Biochemist: The target is fungal calmodulin.

Target sequence: MASANYREAFALFDKRGTQRVQKESLGDLLRACGQNPTLAEIKELELNAGAEFDFETFSKILNRPGGFRDPGEPGEYCRGFQVFDKDMTGFIGVGQLRYILTNLGEKMSDDEVDELLKAVNVSSGEINYIDLVNTVLAN

Starting minibinder: SEYEEELREAYEIYKERFEEFKEEFREEFGDEFSDEQIEALYPLILRLIKFLGYNLGDEDAEERVNNGVFRAFEVYRRYFR

The predicted pose of the binder on its target:
């Protein structure tokens, strides 16, 4: 994932070969490079980029602080855990989390869950899911 | 444009996968949970898999993130939710 990949992505969006990309393509270009900005964030970034932008300008936008961070709010993801935390303790049991992750949706393997659990603090067989969400979103 | 078509396709993929998830959830846990509660859980699961792939370097998770459902999730979350 070197800078050459970003120039290749930029070149794909520069359909006329002018070394400029239209501002309306900025969001798609950022997503092609692995970022996930919100629509509000994209509008703000477009103002700074101008009607058209060159690769130097795009590179500055790409490398902005927090650009590769997930912009979702912690509460949004905590509500998923709260489905199983009726007493609102802030904790979910390790066994319950493993069951959910391995049996629903995309179905992680037990090895994948083990790896995820290494990234969090487990206390007496429980996980502070507020801390987990904050860790996930900081990255 | 071809990008608008890609975004539309991603939106439809995510909606279909979410409806499948919702059916699976209700089969496992019954009908006591609202659609809004179930809608909160599926994006969380996808986000955890992305974290494994991108932040923890898990090769299998990276492969799944590069498949269409995760691109569909990113489109849905950013543009259509």
């Amino acid at each position: 994932m070197a800078s050459a990949n970003y120039r290749e992505a930029f070149a794909l969006f520069d359909k006329r070969g002018t070394q400029r990309v239209q501002k309306e393509s900025l969001g798609d270009l950022l997503r092609a490079c692995g970022q996930n900005p919100t629509l509000a964030e994209i509008k703000e970034l477009e103002l700074n980029a101008g009607a058209e932008f060159d690769f130097e300008t795009f590179s500055k936008i790409l490398n902005r602080p927090g650009g590769f961070r997930d912009p979702g709010e912690p509460g949004e993801y905590c509500r998923g855990f709260q489905v199983f935390d009726k007493d609102m303790t802030g904790f979910i049991g390790v066994g319950q989390l493993r069951y959910i992750l391995t049996n629903l949706g995309e179905k992680m393997s037990d090895d994948e869950v083990d790896e995820l659990l290494k990234a969090v603090n487990v206390s007496s067989g429980e996980i502070n899911y507020i801390d987990l969400v904050n860790t996930v979103l900081a990255n | 444009s071809e990008y608008e078509e890609e975004l539309r396709e991603a939106y439809e993929i995510y909606k279909e996968r979410f409806e499948e998830f919702k059916e699976e959830f209700r089969e496992e846990f019954g009908d006591e949970f609202s659609d809004e509660q179930i809608e909160a859980l599926y994006p969380l699961i996808l986000r955890l898999i992305k974290f494994l792939g991108y932040n923890l370097g898990d090769e299998d998770a990276e492969e799944r993130v590069n498949n269409g459902v995760f691109r569909a999730f990113e489109v849905y979350r950013r543009y259509f939710r």

All structures and binding effects here are a model's predictions, with nothing measured in an assay.

What does F21→V do in the binder's first helix?

Structural biologist: Predicted binding is unchanged, and the substitution is not kept. Phenylalanine lies against target L104 and G105, while the smaller valine reaches only G105. The pose shifts and binder I45 meets target L104, which may compensate.

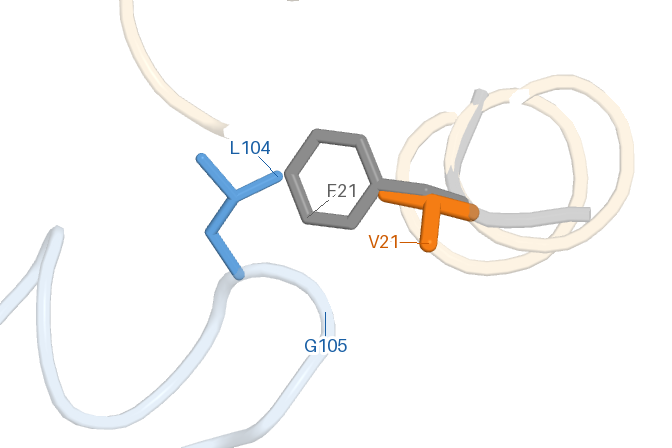
F21→V near target L104 and G105, with the old side chain gray, the new one orange and target residues blue. Only one of the repeated predictions is pictured each time, with dashes for its possible hydrogen bonds; only those that persist from model to model count as bonds in the text.

Biochemist: What about Y3→L in helix 1 with F51→Y in helix 2?

Structural biologist: The pair is predicted to be harmless, but the starting design stays. Binder L3 settles against target L12. Y51 keeps phenylalanine's contacts with target L116, V136 and N139 and adds A119, so either aromatic ring seems to suit this largely nonpolar patch.

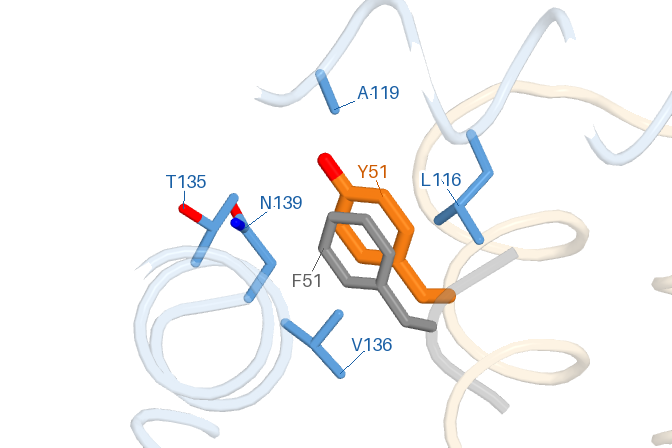
F51→Y among target L116, A119, V136 and N139.

Biochemist: And G53→A in helix 2?

Structural biologist: It scores above the start and becomes the best design so far. Neither residue makes a lasting target contact, but binder L56 now meets target E115, and binder D60 and A61 engage target E112. Alanine favors helices more than glycine does, so it may steady this region.

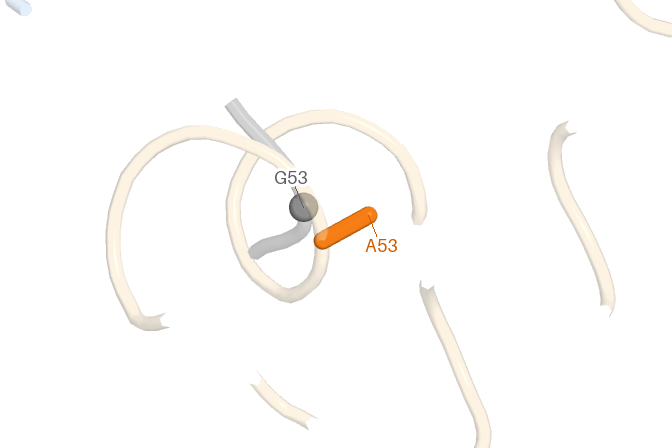
G53→A, with no target residue close enough to draw.

Biochemist: On that background, how do L44→Y, R47→Y and A53→K in helix 2 fare with A61→S in helix 3?

Structural biologist: The modelled interaction gets much weaker, so all are dropped. Binder Y44 adds contacts with target L132 and V133, Y47 hydrogen-bonds to target D70, and K53 pairs with target E112. However, position 47 loses its hydrogen bond to the target V136 backbone, position 61 releases target E112, and binder N55 leaves target N139. The new contacts apparently cannot compensate, though no single substitution can be blamed.

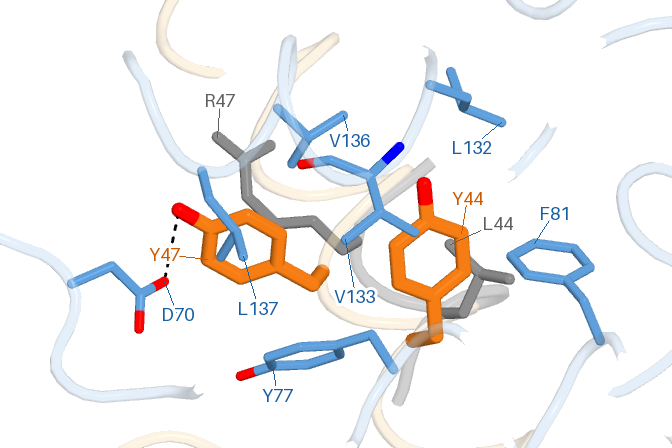
L44→Y and R47→Y near target D70, Y77, V133 and V136.

Biochemist: What happens with E16→R in helix 1 and D60→S in helix 3?

Structural biologist: Predicted binding is improved, and both carry forward. Position 16 has no stable target contact either way. Binder S60 hydrogen-bonds to target E112, where aspartate had placed one negative charge beside another. That relief is a plausible cause, although the variant does not isolate it.

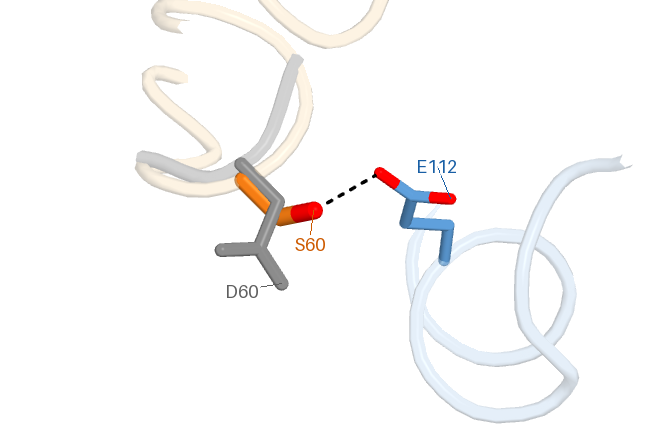
D60→S beside target E112.

Biochemist: How about I45→Y and I49→F in helix 2, with E74→L and R78→D in helix 4?

Structural biologist: This variant scores far below the best design so far and is discarded. Where binder I45 only grazed the target, Y45 hydrogen-bonds to the backbone of target L104, E106 and K107. F49 retains target E106 and M108, while L74 and D78 meet target N36 and T38, respectively. Binder Y42 and L46 both lose target E106, so the larger rings may crowd that loop.

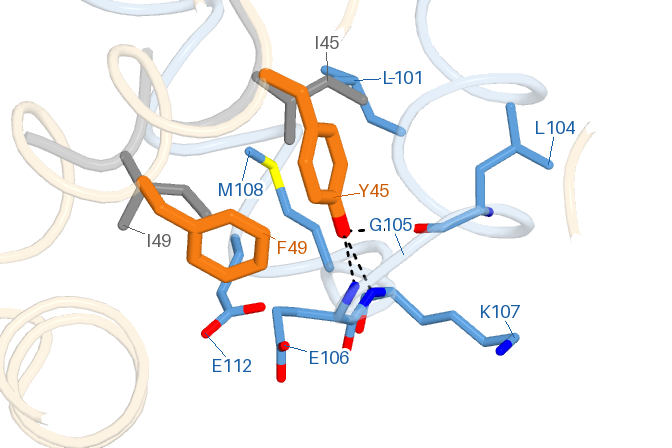
I45→Y and I49→F near target L101 and L104 through M108.

Biochemist: And L46→A in helix 2 with R77→I in helix 4?

Structural biologist: Together they are predicted to be very harmful, and neither stays. Alanine loses leucine's contact with target E106. Isoleucine cannot supply arginine's salt bridge to target E76 or its hydrogen bond to target Y77. Either loss could matter.

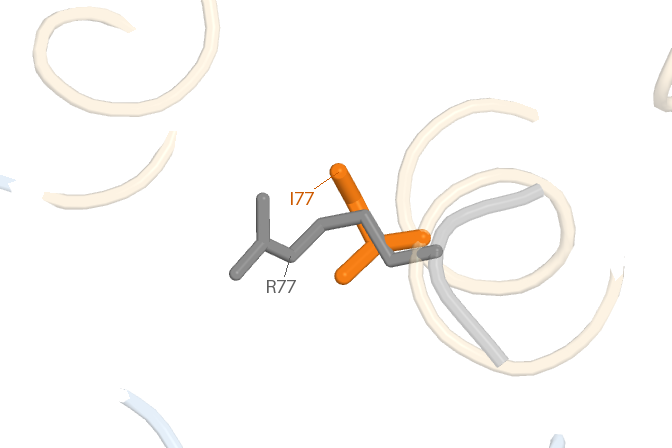
R77→I, with no target residue near enough to show.

Biochemist: What follows from R17→G and F29→L in helix 1, R77→K in helix 4 and R81→E at the tail?

Structural biologist: Predicted binding is reduced, so these are left behind. Binder K77 preserves the polar links to target E76 and Y77. But G17 gives up a salt bridge to target E106, E81 gives up one to target E76, and L29 keeps target F84 while losing Y99 and L104. Removing positive partners from this acidic surface probably contributes.

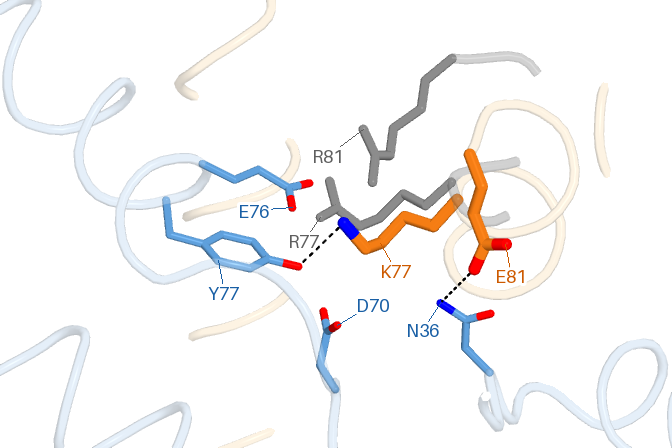
R77→K and R81→E near target D70, E76 and Y77.

Biochemist: What about A40→G, P43→G and L44→I in helix 2, plus D58→N in the following loop?

Structural biologist: The modelled interaction gets stronger, making this the best design so far. Binder G40 loses alanine's contact with target R79, and G43, like proline, only brushes target Y77. I44 keeps target Y77 and F81 and trades G80 for the hydrophobic V133. N58 removes a negative charge near target E112 and hydrogen-bonds to E115. Better fit and less repulsion may both help, but their shares cannot be separated.

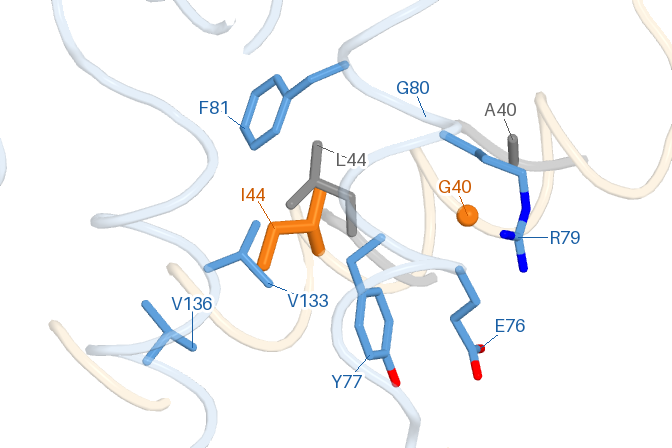
L44→I and A40→G among target Y77, R79, F81 and V133.

Biochemist: What does L48→E do in helix 2?

Structural biologist: Predicted binding is sharply reduced, and leucine stays. It nestles against target L116 and L132, whereas the glutamate variant cannot be placed reliably on the target. The likely reason is the cost of burying a charge among hydrophobic side chains.

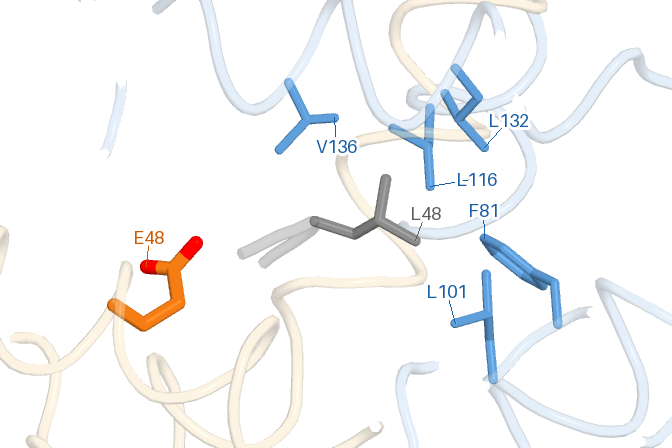
L48→E overlaid on the earlier pose, near target F81, L101, L116 and L132.

Biochemist: And Q37→N, early in helix 2?

Structural biologist: This substitution is predicted to be helpful and is kept. Asparagine retains the contact with target V83 and adds a hydrogen bond to the target R79 backbone, which the shorter amide seems better placed to reach. Binder E36 also settles against target R79, and binder K50 bonds to the target N139 backbone.

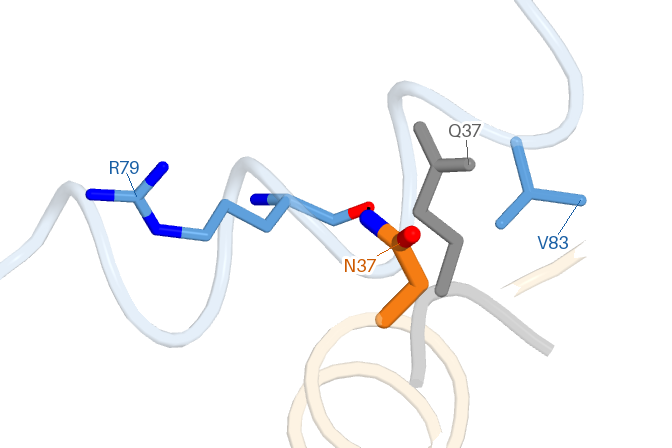
Q37→N beside target R79 and V83.

Biochemist: How do N55→Y in helix 2 and R78→Q in helix 4 compare?

Structural biologist: They score level with the best design so far and are not adopted. Binder Y55 still touches target N139 but lacks asparagine's hydrogen bond, and position 78 moves from target F68 to R69. Both sites appear to allow some variation.

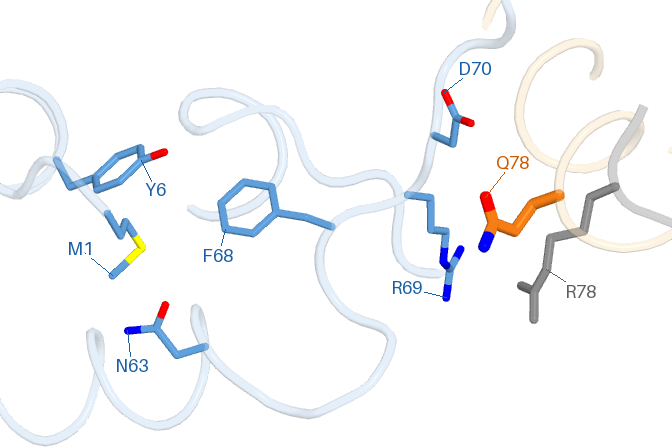
R78→Q near target F68 and R69.

Biochemist: What about G40→L in helix 2?

Structural biologist: The modelled interaction gets weaker, so glycine remains. Glycine only skims the surface, while leucine presses against target E76 and R79. The pose shifts, and binder E36 and N37 lose their contacts with target R79, suggesting that the added bulk displaces useful neighbors.

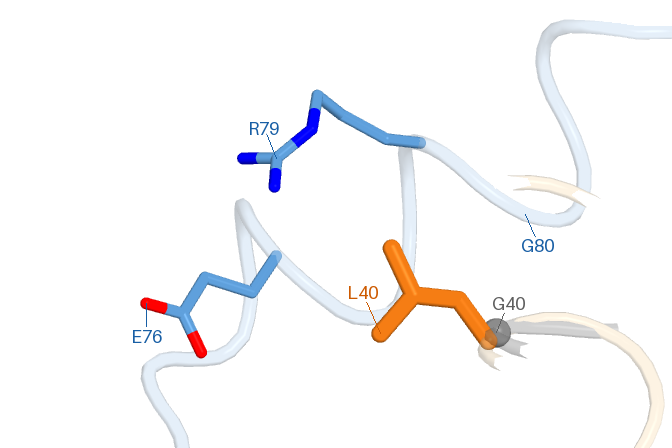
G40→L beside target E76, R79 and G80.

Biochemist: And E2→Y at the start of helix 1?

Structural biologist: Predicted binding is unchanged, and glutamate is retained. Tyrosine reaches target K60, where glutamate had no regular partner, and binder Y3 gains contacts nearby. Meanwhile binder I45 loses target L101 and binder K50 loses target N139, so gains and losses may cancel.

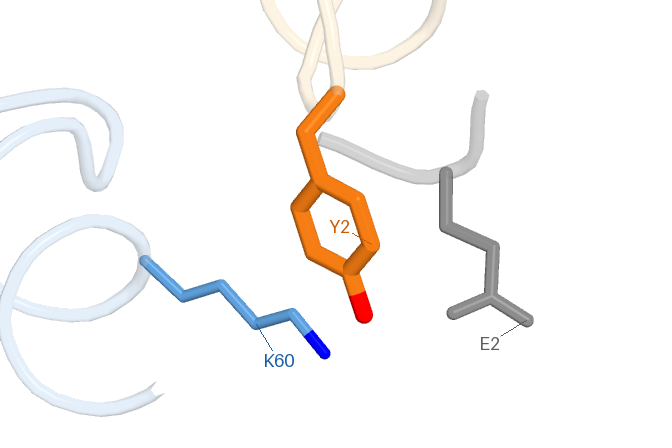
E2→Y beside target K60.

Biochemist: What does F70→Y do in helix 4?

Structural biologist: It is predicted to be harmless, though it is not carried forward. The ring's contact with target P65 disappears, while binder L48 picks up target V136. Touching P65 from this position therefore looks dispensable.

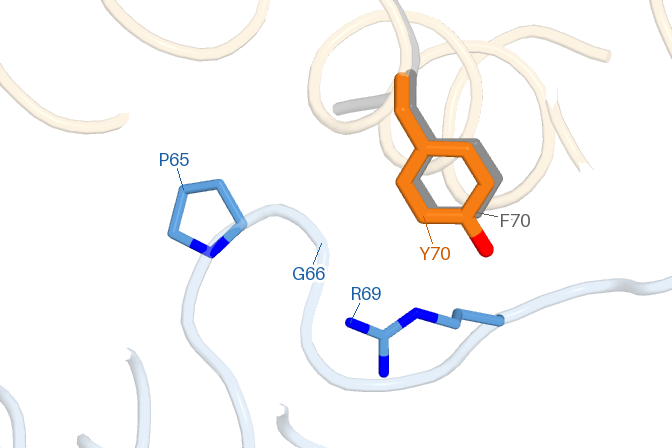
F70→Y near target P65, G66 and R69.

Biochemist: How about E4→R in helix 1, Y42→H and I49→L in helix 2, and F70→S in helix 4?

Structural biologist: That variant scores far below the best design so far and is set aside. Binder H42 loses tyrosine's hydrogen bond to target E106, S70 loses target P65, and R4 loses a faint contact with target S3. L49 still meets target E106 and M108. Since F70→Y gave up P65 without penalty, the E106 bond is a stronger suspect, although serine or leucine could also disturb the binder's own packing.

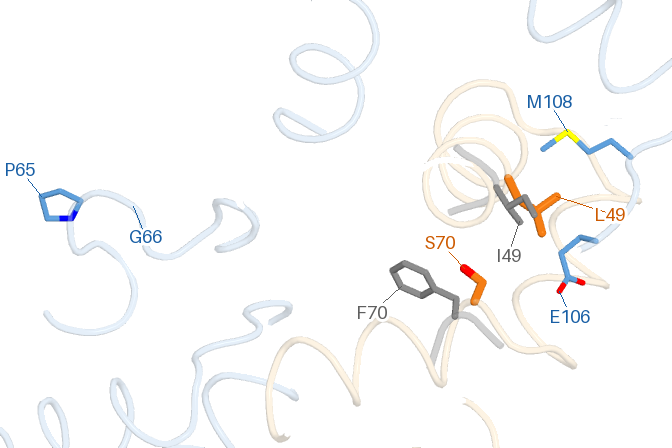
I49→L and F70→S near target P65, E106 and M108.

Biochemist: And G40→H in helix 2 with R78→W in helix 4?

Structural biologist: The pair is predicted to be harmful and is not kept. Binder H40 leans on target E76, and W78 trades target F68 for R69. As with leucine at 40, binder E36 and N37 lose their hold on target R79. That again suggests crowding, though tryptophan may contribute.

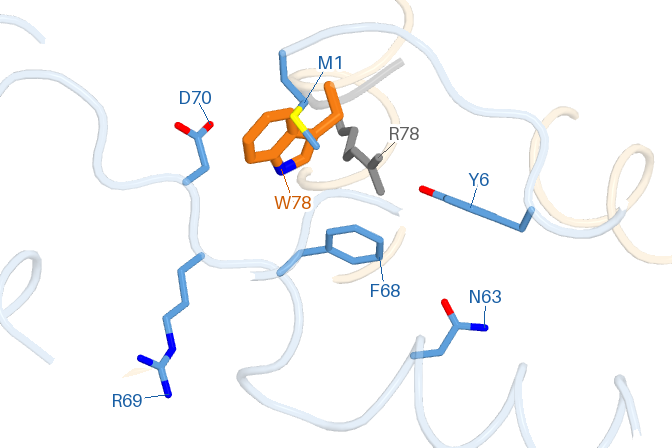
R78→W near target F68, R69 and D70.

Biochemist: Which design comes out best overall?

Structural biologist: The one carrying E16→R, Q37→N, A40→G, P43→G, L44→I, G53→A, D58→N and D60→S. Its predicted binding is greatly improved over the start, and its interface is modelled with confidence.

Final sequence: SEYEEELREAYEIYKRRFEEFKEEFREEFGDEFSDENIEGLYGIILRLIKFLAYNLGNESAEERVNNGVFRAFEVYRRYFR

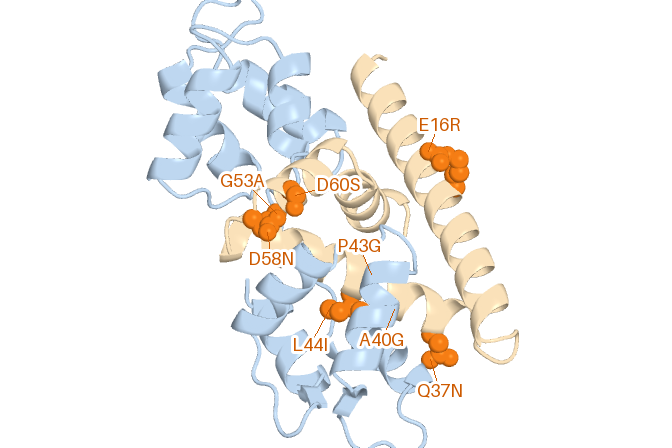
The final complex, with the target pale blue, the binder pale orange and side chains that differ from the start as orange spheres.

Biochemist: So what does this target want from a binder?

Structural biologist: The predictions favor a hydrophobic face on helix 2. Binder L41, I44, I45, L48 and L52 cover a surface that includes target F81, F84, L101, L116 and L132, with an aromatic ring at binder position 51 beside target V136. They also favor a small residue at 40, asparagine at 37 to reach the target R79 backbone, and alanine over glycine at 53.

Around that core, the target's acidic residues appear best met by positive or neutral polar groups: binder R17 and Y42 at target E106, binder R77 at target E76, and binder N58, S60 and R64 around target E112 and E115. Much of that evidence comes from combined substitutions, so individual contributions are uncertain.

The clearest things to avoid are a negative charge at binder position 48 and bulk at 40. Combinations that put large rings at 44 and 47 or at 45 and 49, or that strip away the partners of target E76 and E106, also reduce predicted binding, even when they create new contacts.